# An antibody Fv against a plant proteinase inhibitor

How does an antibody grip a surface that mixes oily side chains, charges and exposed backbone? That was the problem posed by this site on an asterid proteinase inhibitor. Nonpolar groups need covering, while polar groups that give up water need new partners.

The target sequence: MAFICQGKSAWPELVGVSGEIAKKTIEENSLVTAIIVPPSQSFLPADFRCDRVFVLIDDEGNVKWTPSIG

The starting design: VH: QVQLQESGPGLVKPSETLSLTCTVSGYSIEGDALWGWIRQPPGKGLEWIGSIYYSGTTFYNPSLKTRVTISVDTSKNQFSLKLSSVTAADTAVYYCARQDLNGEFRSFGGPSPLDIWGQGTMVTVSS VL: QSALTQPPSASGSPGQSVTISCTGTSSDVGDFDFVSWYQQHPGKAPKLMIYEDSKRPSGVPDRFSGSKSGNTASLTVSGLQAEDEADYYCSSVLEGQRVVFGGGTKLTVL

Predicted complex (target, then binder):
């Protein structure tokens, strides 16, 4: 189930950046909400949204993998 | 239908630079993917070298980082590997591969697999 | 040697099931540290067989299945066939987009 979304859809430049800085940077694109996912959380919603970016962080609070629309 | 094809010299002299190009067909290199290089010495396992996003962001294997440059040419739908100061230990089959960030293998900000691989090209380092 | 540990070999007879293990640390094999499996025949490129621990790409037979428990991922090949004889690699993506592979398992069909 793939969706076509407009605008920037991935932020590889944010890998290794703190989650809070990454969230702020992503949300500068006014059409998306960035949701920080701590390492203690064991699952994500199954639905797909063009206005949502999950930011998965490591134990030190830094972005672990490339944030992307979903 | 998406195909990746490695090209470059099969023989490189010690201390010189190994240079390979991967041509992507059937898919835009500006898609949401990381474009990777992986190598495999004869009879040995797979080793990831690095990857690039079309905007120029790179990720490198720390063990090779000082010798590796990966670049992209979006106008040719190609990405390239340069590995400097080669020795016999760099003799391997070199593969390019796609790590899809969207589509079937998307992980919503988590890790993605290498879903499409080139056929590989053998590079021998010898005098 | 890689951070992901696989047995160097495995074997089974046609029609049997074989399970190949892939063991890492919690930072290598955890809840969101998804494991992929690749099949490689001699002289050929690896082929993605399993992603996200247990999902199959389109075109991969359902006799290939994956699972993960704790720090160990497993690939099970049921209904073993001669063409399943190949090398199998597990893989994970560590923080910083660093891709790692297990040492590989040579599967022999007896």

Every structure and binding effect here was a computer prediction, with nothing measured. Numbering runs sequentially along each chain. HC and LC mark the binder's heavy and light chains, and unmarked residues belong to the target. Each variant was compared with the parent sequence, the best design up to that point.

## The heavy-chain loops around Ser9 and Pro12

We began with HC D32R + LC S27T + LC V93L. HC Asp32 hydrogen-bonded to Ser9, LC Ser27 grazed Lys64, and LC Val93 lay against Trp65 and bonded to it through the backbone. The variant ranked far lower. No reliable pose emerged, and none of the edits could be singled out.

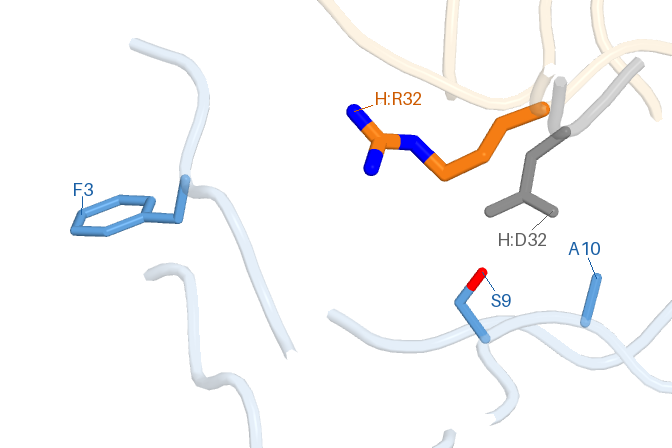
HC D32R, laid onto the parent's pose near Phe3, Ser9 and Ala10, with the old side chain gray, the new one orange and the target blue. Dashes in these pictures mark polar contacts in a single prediction; the text follows the consensus of the predictions, so the two can differ.

Next came HC Y53D, in CDR-H2, where the tyrosine covered Ala10 and Pro12. This was computed to be unfavorable. The aspartate still reached Pro12 but sat near Glu13, so charge repulsion probably added to the cost of losing the ring.

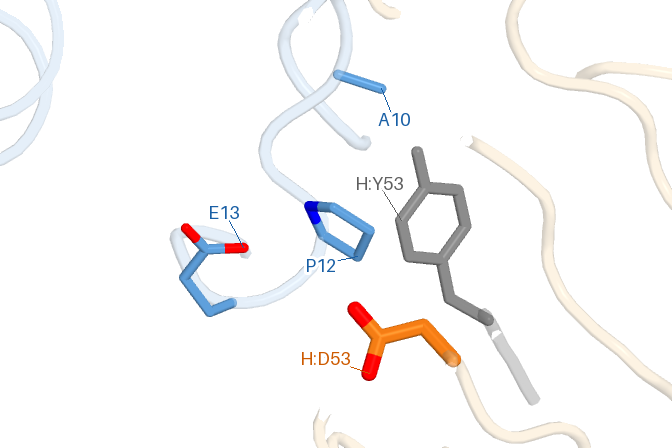
HC Y53D beside Ala10, Pro12 and Glu13.

In the same loop, HC F59L replaced a ring resting on Pro12 and Val15. The variant was expected to be a much weaker binder, and its placement became uncertain. Leucine is also hydrophobic, which suggested that this patch needed the breadth of an aromatic face.

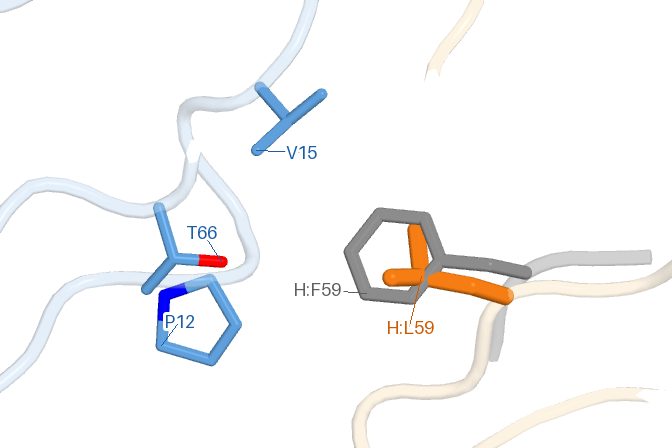
HC F59L with Pro12, Val15 and Thr66.

## The loops around Trp65

HC G109E altered a CDR-H3 glycine whose backbone hydrogen-bonded to Ser68. It ranked far lower. That bond disappeared and the glutamate lay against Leu44, a poor partner for a charge. The loop may also have needed glycine's conformational freedom.

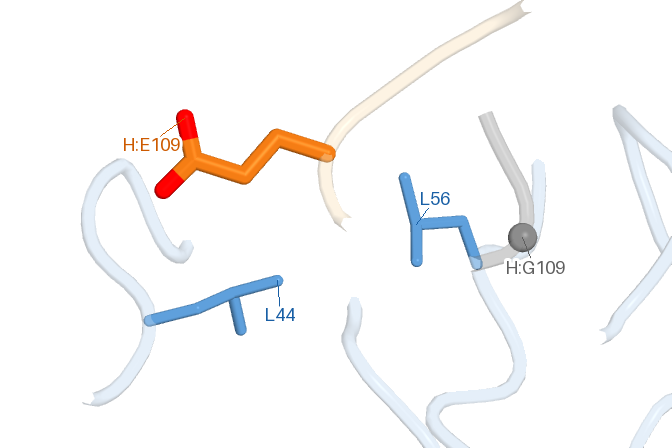
HC G109E near Leu44 and Leu56, with the old binder laid onto the new pose.

The same glycine changed in HC G109S + HC P111A + LC E95Y. HC Pro111 had touched Trp65, while LC Glu95 had leaned on Lys64, close to the like charge of Asp58. The combination was computed to be unfavorable. In a shifted pose, the serine met Trp65, the alanine had no lasting partner, and the tyrosine contacted Lys64, Trp65 and the Thr66 backbone. Losing the Ser68 bond again may have mattered, though the edits were not separated.

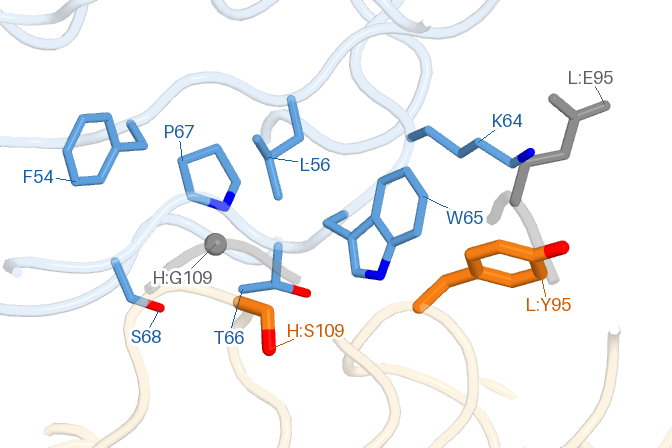
HC G109S and LC E95Y among Phe54, Leu56 and the stretch from Lys64 to Ser68.

LC V93W enlarged the CDR-L3 valine that touched Trp65 and bonded to it through the backbone. A weaker binder was expected. The new indole reached Trp65, but the hydrogen bond was gone, as was the contact from LC Phe32 to Trp65. The bulk probably disturbed a close fit.

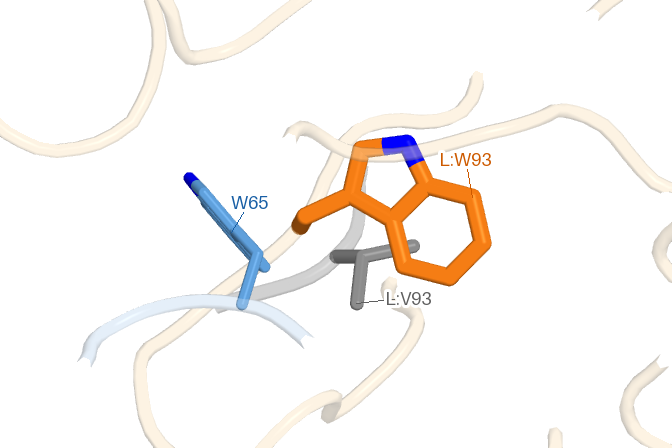
LC V93W next to Trp65.

In CDR-L1, LC D33S changed an aspartate that formed a salt bridge with Lys64 and touched Trp65. This variant ranked lower. Serine only brushed Trp65, and the loss of the charge pair was the likely cost.

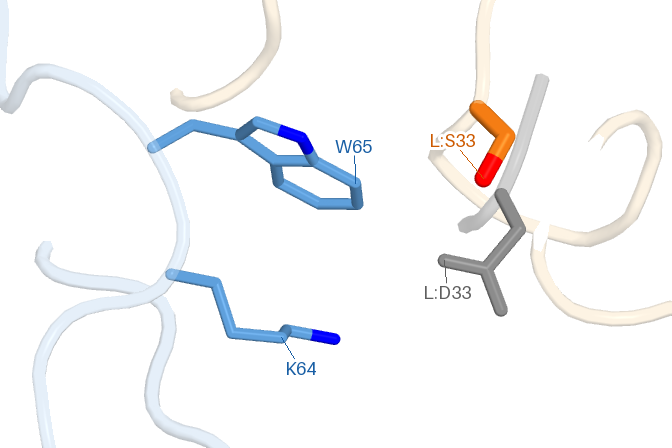
LC D33S with Lys64 and Trp65.

## CDR-H3 and the neighboring heavy-chain loops

HC Y53D + HC F108Y + HC P111K changed the residues lying, respectively, on Ala10 and Pro12, on Phe48 and Gly70, and on Trp65. The result was computed to be unfavorable. The binder moved, leaving the aspartate near Glu13, the tyrosine skimming Ser68 and the lysine on Trp65. HC Y53D had ranked lower alone, so this said little about its companions.

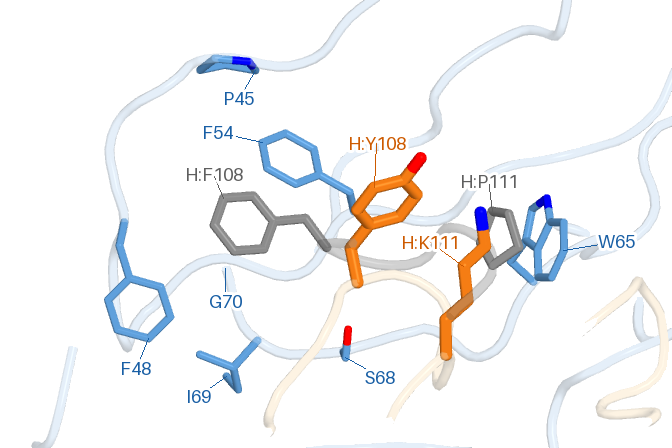
HC F108Y and HC P111K with nearby residues including Phe48, Trp65, Ser68 and Gly70.

HC Y53N + HC F59M + HC P111L replaced both rings over Pro12 and the proline on Trp65. It ranked far lower, with no dependable pose. That fitted a need for aromatic cover, without isolating it.

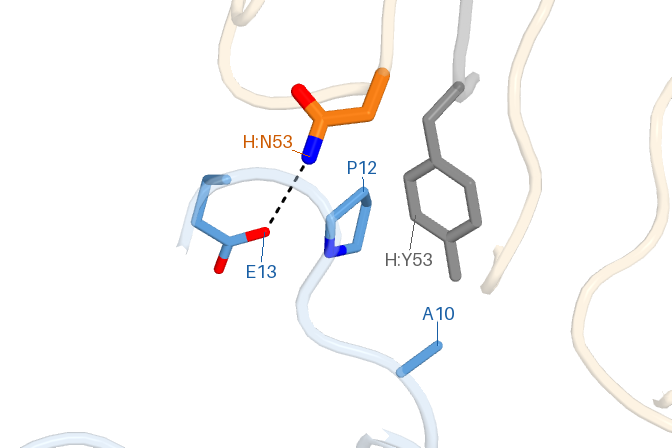
HC Y53N near Ala10, Pro12 and Glu13.

HC P111G then removed the proline on Trp65 by itself. The edit was computed to be favorable and entered the parent sequence. Glycine made no persistent contact. Elsewhere, HC Asp32 switched to the Ser9 backbone, HC Leu34 met Pro12, and HC Phe108 left Phe48. The loop may have settled differently, but the contacts did not clearly explain the gain.

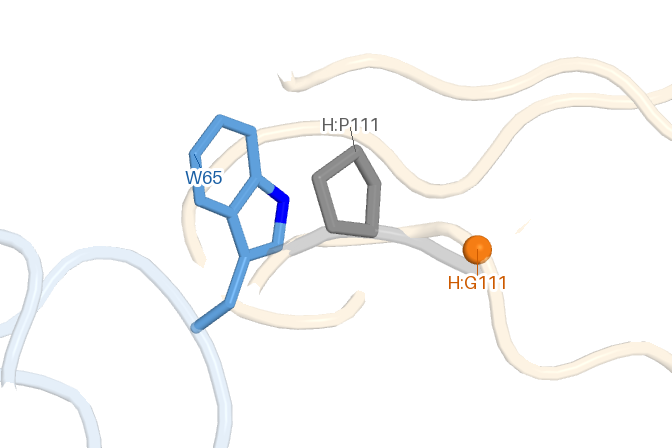
HC P111G beside Trp65.

On that background came HC F108R + LC Q97E. HC Phe108 now lay on Leu44, Phe54 and Gly70, and LC Gln97 hydrogen-bonded to the side chain and backbone of Thr66. The pair was expected to give a stronger binder, and both edits were carried forward. Glutamate preserved the Thr66 bonds. Arginine kept the packing and added hydrogen bonds to the backbone of Pro45, Asp47 and Gly70, despite nearby Arg52. Its long stem and polar tip plausibly suited this mixed surface, although either edit could have contributed.

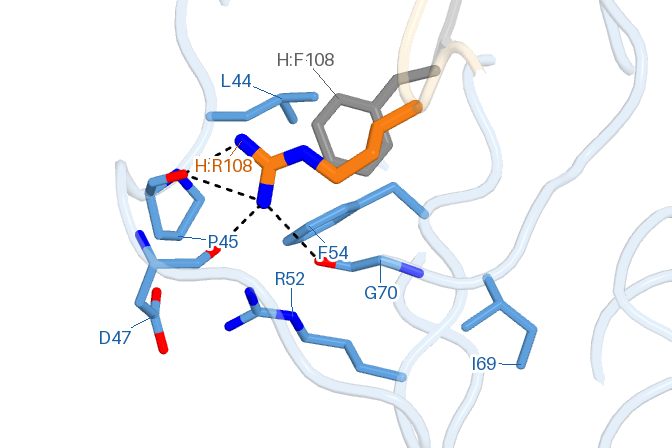
HC F108R among Leu44, Pro45, Asp47, Arg52, Phe54 and Gly70.

HC R108Y exchanged that arginine, with its packing and backbone bonds, for a ring. It ranked lower. Tyrosine only skimmed the patch around Leu44 and Phe54, suggesting that in this loop, with HC Gly111, it could not replace what arginine supplied.

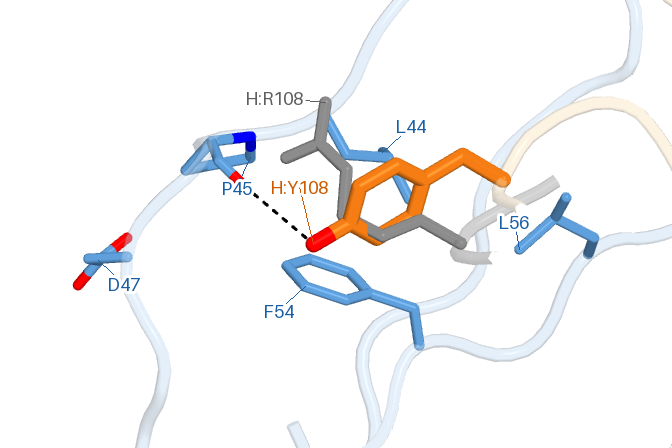
HC R108Y near Leu44, Pro45, Asp47, Phe54 and Leu56, with the old binder laid onto the new pose.

In HC T57Y + HC G103L, the threonine had touched Glu13, and the glycine had lightly met Ala2 and Phe3. A weaker binder was expected. Tyrosine covered Pro12 and Glu13, leucine found no stable partner, and HC Tyr53 lost a hydrogen bond to Lys8. Which edit was responsible remained unclear.

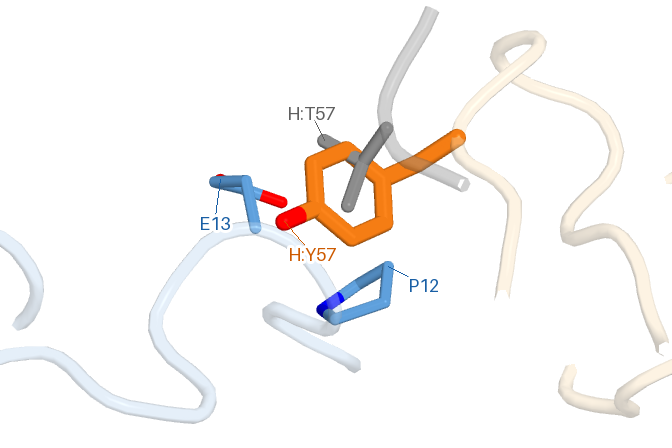
HC T57Y over Pro12 and Glu13.

HC D32L + HC F59S + LC L94I changed residues that bonded to the Ser9 backbone, covered Pro12 and Val15, and made a backbone bond to Trp65, respectively. This was computed to be strongly unfavorable, and the complex could not be modelled with confidence. Losing HC Phe59 may have been enough, given the earlier leucine variant.

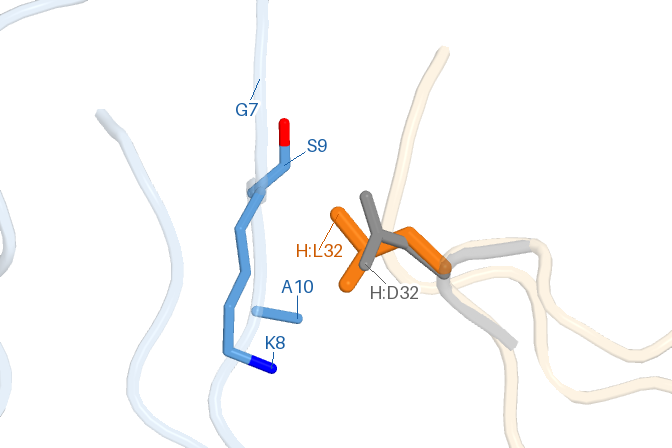
HC D32L, laid onto the parent's pose near Gly7, Lys8, Ser9 and Ala10.

## The rim of the interface and the Leu44–Trp65 patch

HC S112A edited a CDR-H3 serine with no regular target contact. The ranking was essentially unchanged, and the parent sequence stayed. Alanine made no contact either, though HC Asn102 now touched Ser9.

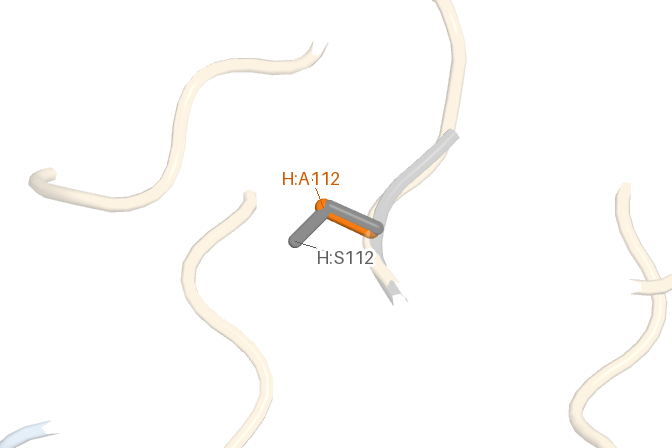
HC S112A, with no target residue close enough to draw.

HC G111P + LC V93I replaced a glycine grazing Trp65 and the valine bonded to it through the backbone. The pair was computed to be neutral and was not kept. Proline regained its packing on Trp65, and isoleucine retained the bond, perhaps because it is branched like valine.

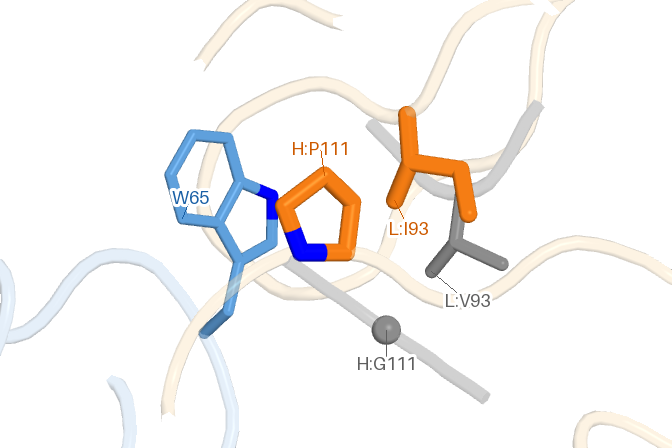
LC V93I and HC G111P around Trp65.

In CDR-H1, HC E30I changed a glutamate that had no steady partner on the target. It ranked about level with the parent sequence and was set aside. Isoleucine also stayed clear of the target, the likely reason it mattered little.

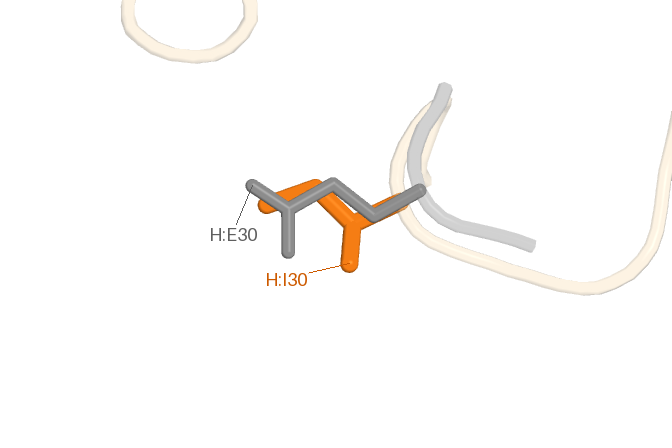
HC E30I, with no target residue within drawing range.

Then came HC R108Y + HC G111P + HC S112A. The arginine had covered Leu44, Phe54 and Gly70 and bonded to the target backbone, the glycine had grazed Trp65, and the serine had no lasting contact. This variant ranked higher and became the parent sequence. The pose shifted, with tyrosine on Leu44, proline on Trp65 and alanine still free, while HC Tyr53 regained Ala10 and HC Thr57 regained Pro12. None of these edits had helped in earlier variants, so they probably acted together on the loop's shape.

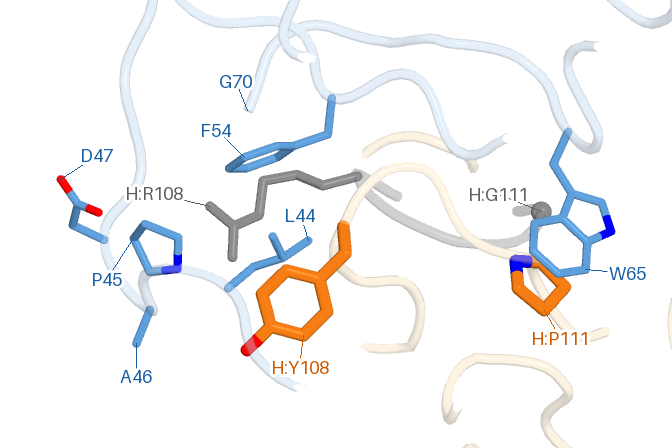
HC R108Y and HC G111P with nearby residues including Leu44, Phe54 and Trp65.

That variant was the best overall. It differed from the start by HC F108Y + HC S112A + LC Q97E, ranked far higher than the start, and had a confidently predicted interface.

The final design: VH: QVQLQESGPGLVKPSETLSLTCTVSGYSIEGDALWGWIRQPPGKGLEWIGSIYYSGTTFYNPSLKTRVTISVDTSKNQFSLKLSSVTAADTAVYYCARQDLNGEFRSYGGPAPLDIWGQGTMVTVSS VL: QSALTQPPSASGSPGQSVTISCTGTSSDVGDFDFVSWYQQHPGKAPKLMIYEDSKRPSGVPDRFSGSKSGNTASLTVSGLQAEDEADYYCSSVLEGERVVFGGGTKLTVL

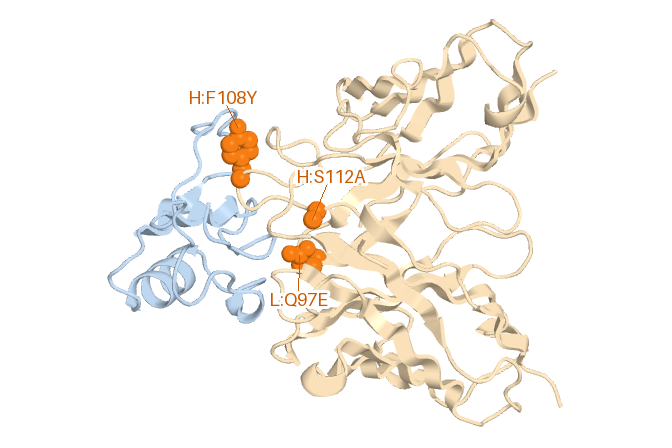
The final complex, with the target pale blue, the binder pale orange and the side chains that differ from the start as orange spheres.

## What this surface asked of a binder

The predictions favored aromatic cover over Ala10, Pro12 and Val15, from HC Tyr53 and especially HC Phe59, with HC Asp32 bonding to Ser9 alongside. They also favored an acid at LC position 33 to pair with Lys64. CDR-L3 held Lys64 and Trp65 through backbone bonds, with compact valine or isoleucine tolerated at LC position 93, and LC Glu97 bonded to Thr66. LC Phe32 covered Leu44, Leu56 and Trp65.

In CDR-H3, the favored choice depended on the neighbors. HC Arg108 did better than tyrosine alongside HC Gly111, whereas HC Tyr108 led when combined with HC Pro111 and HC Ala112. The predictions argued against an acid facing Glu13, a bulky ring at LC position 93, and replacing HC Phe59 or HC Gly109.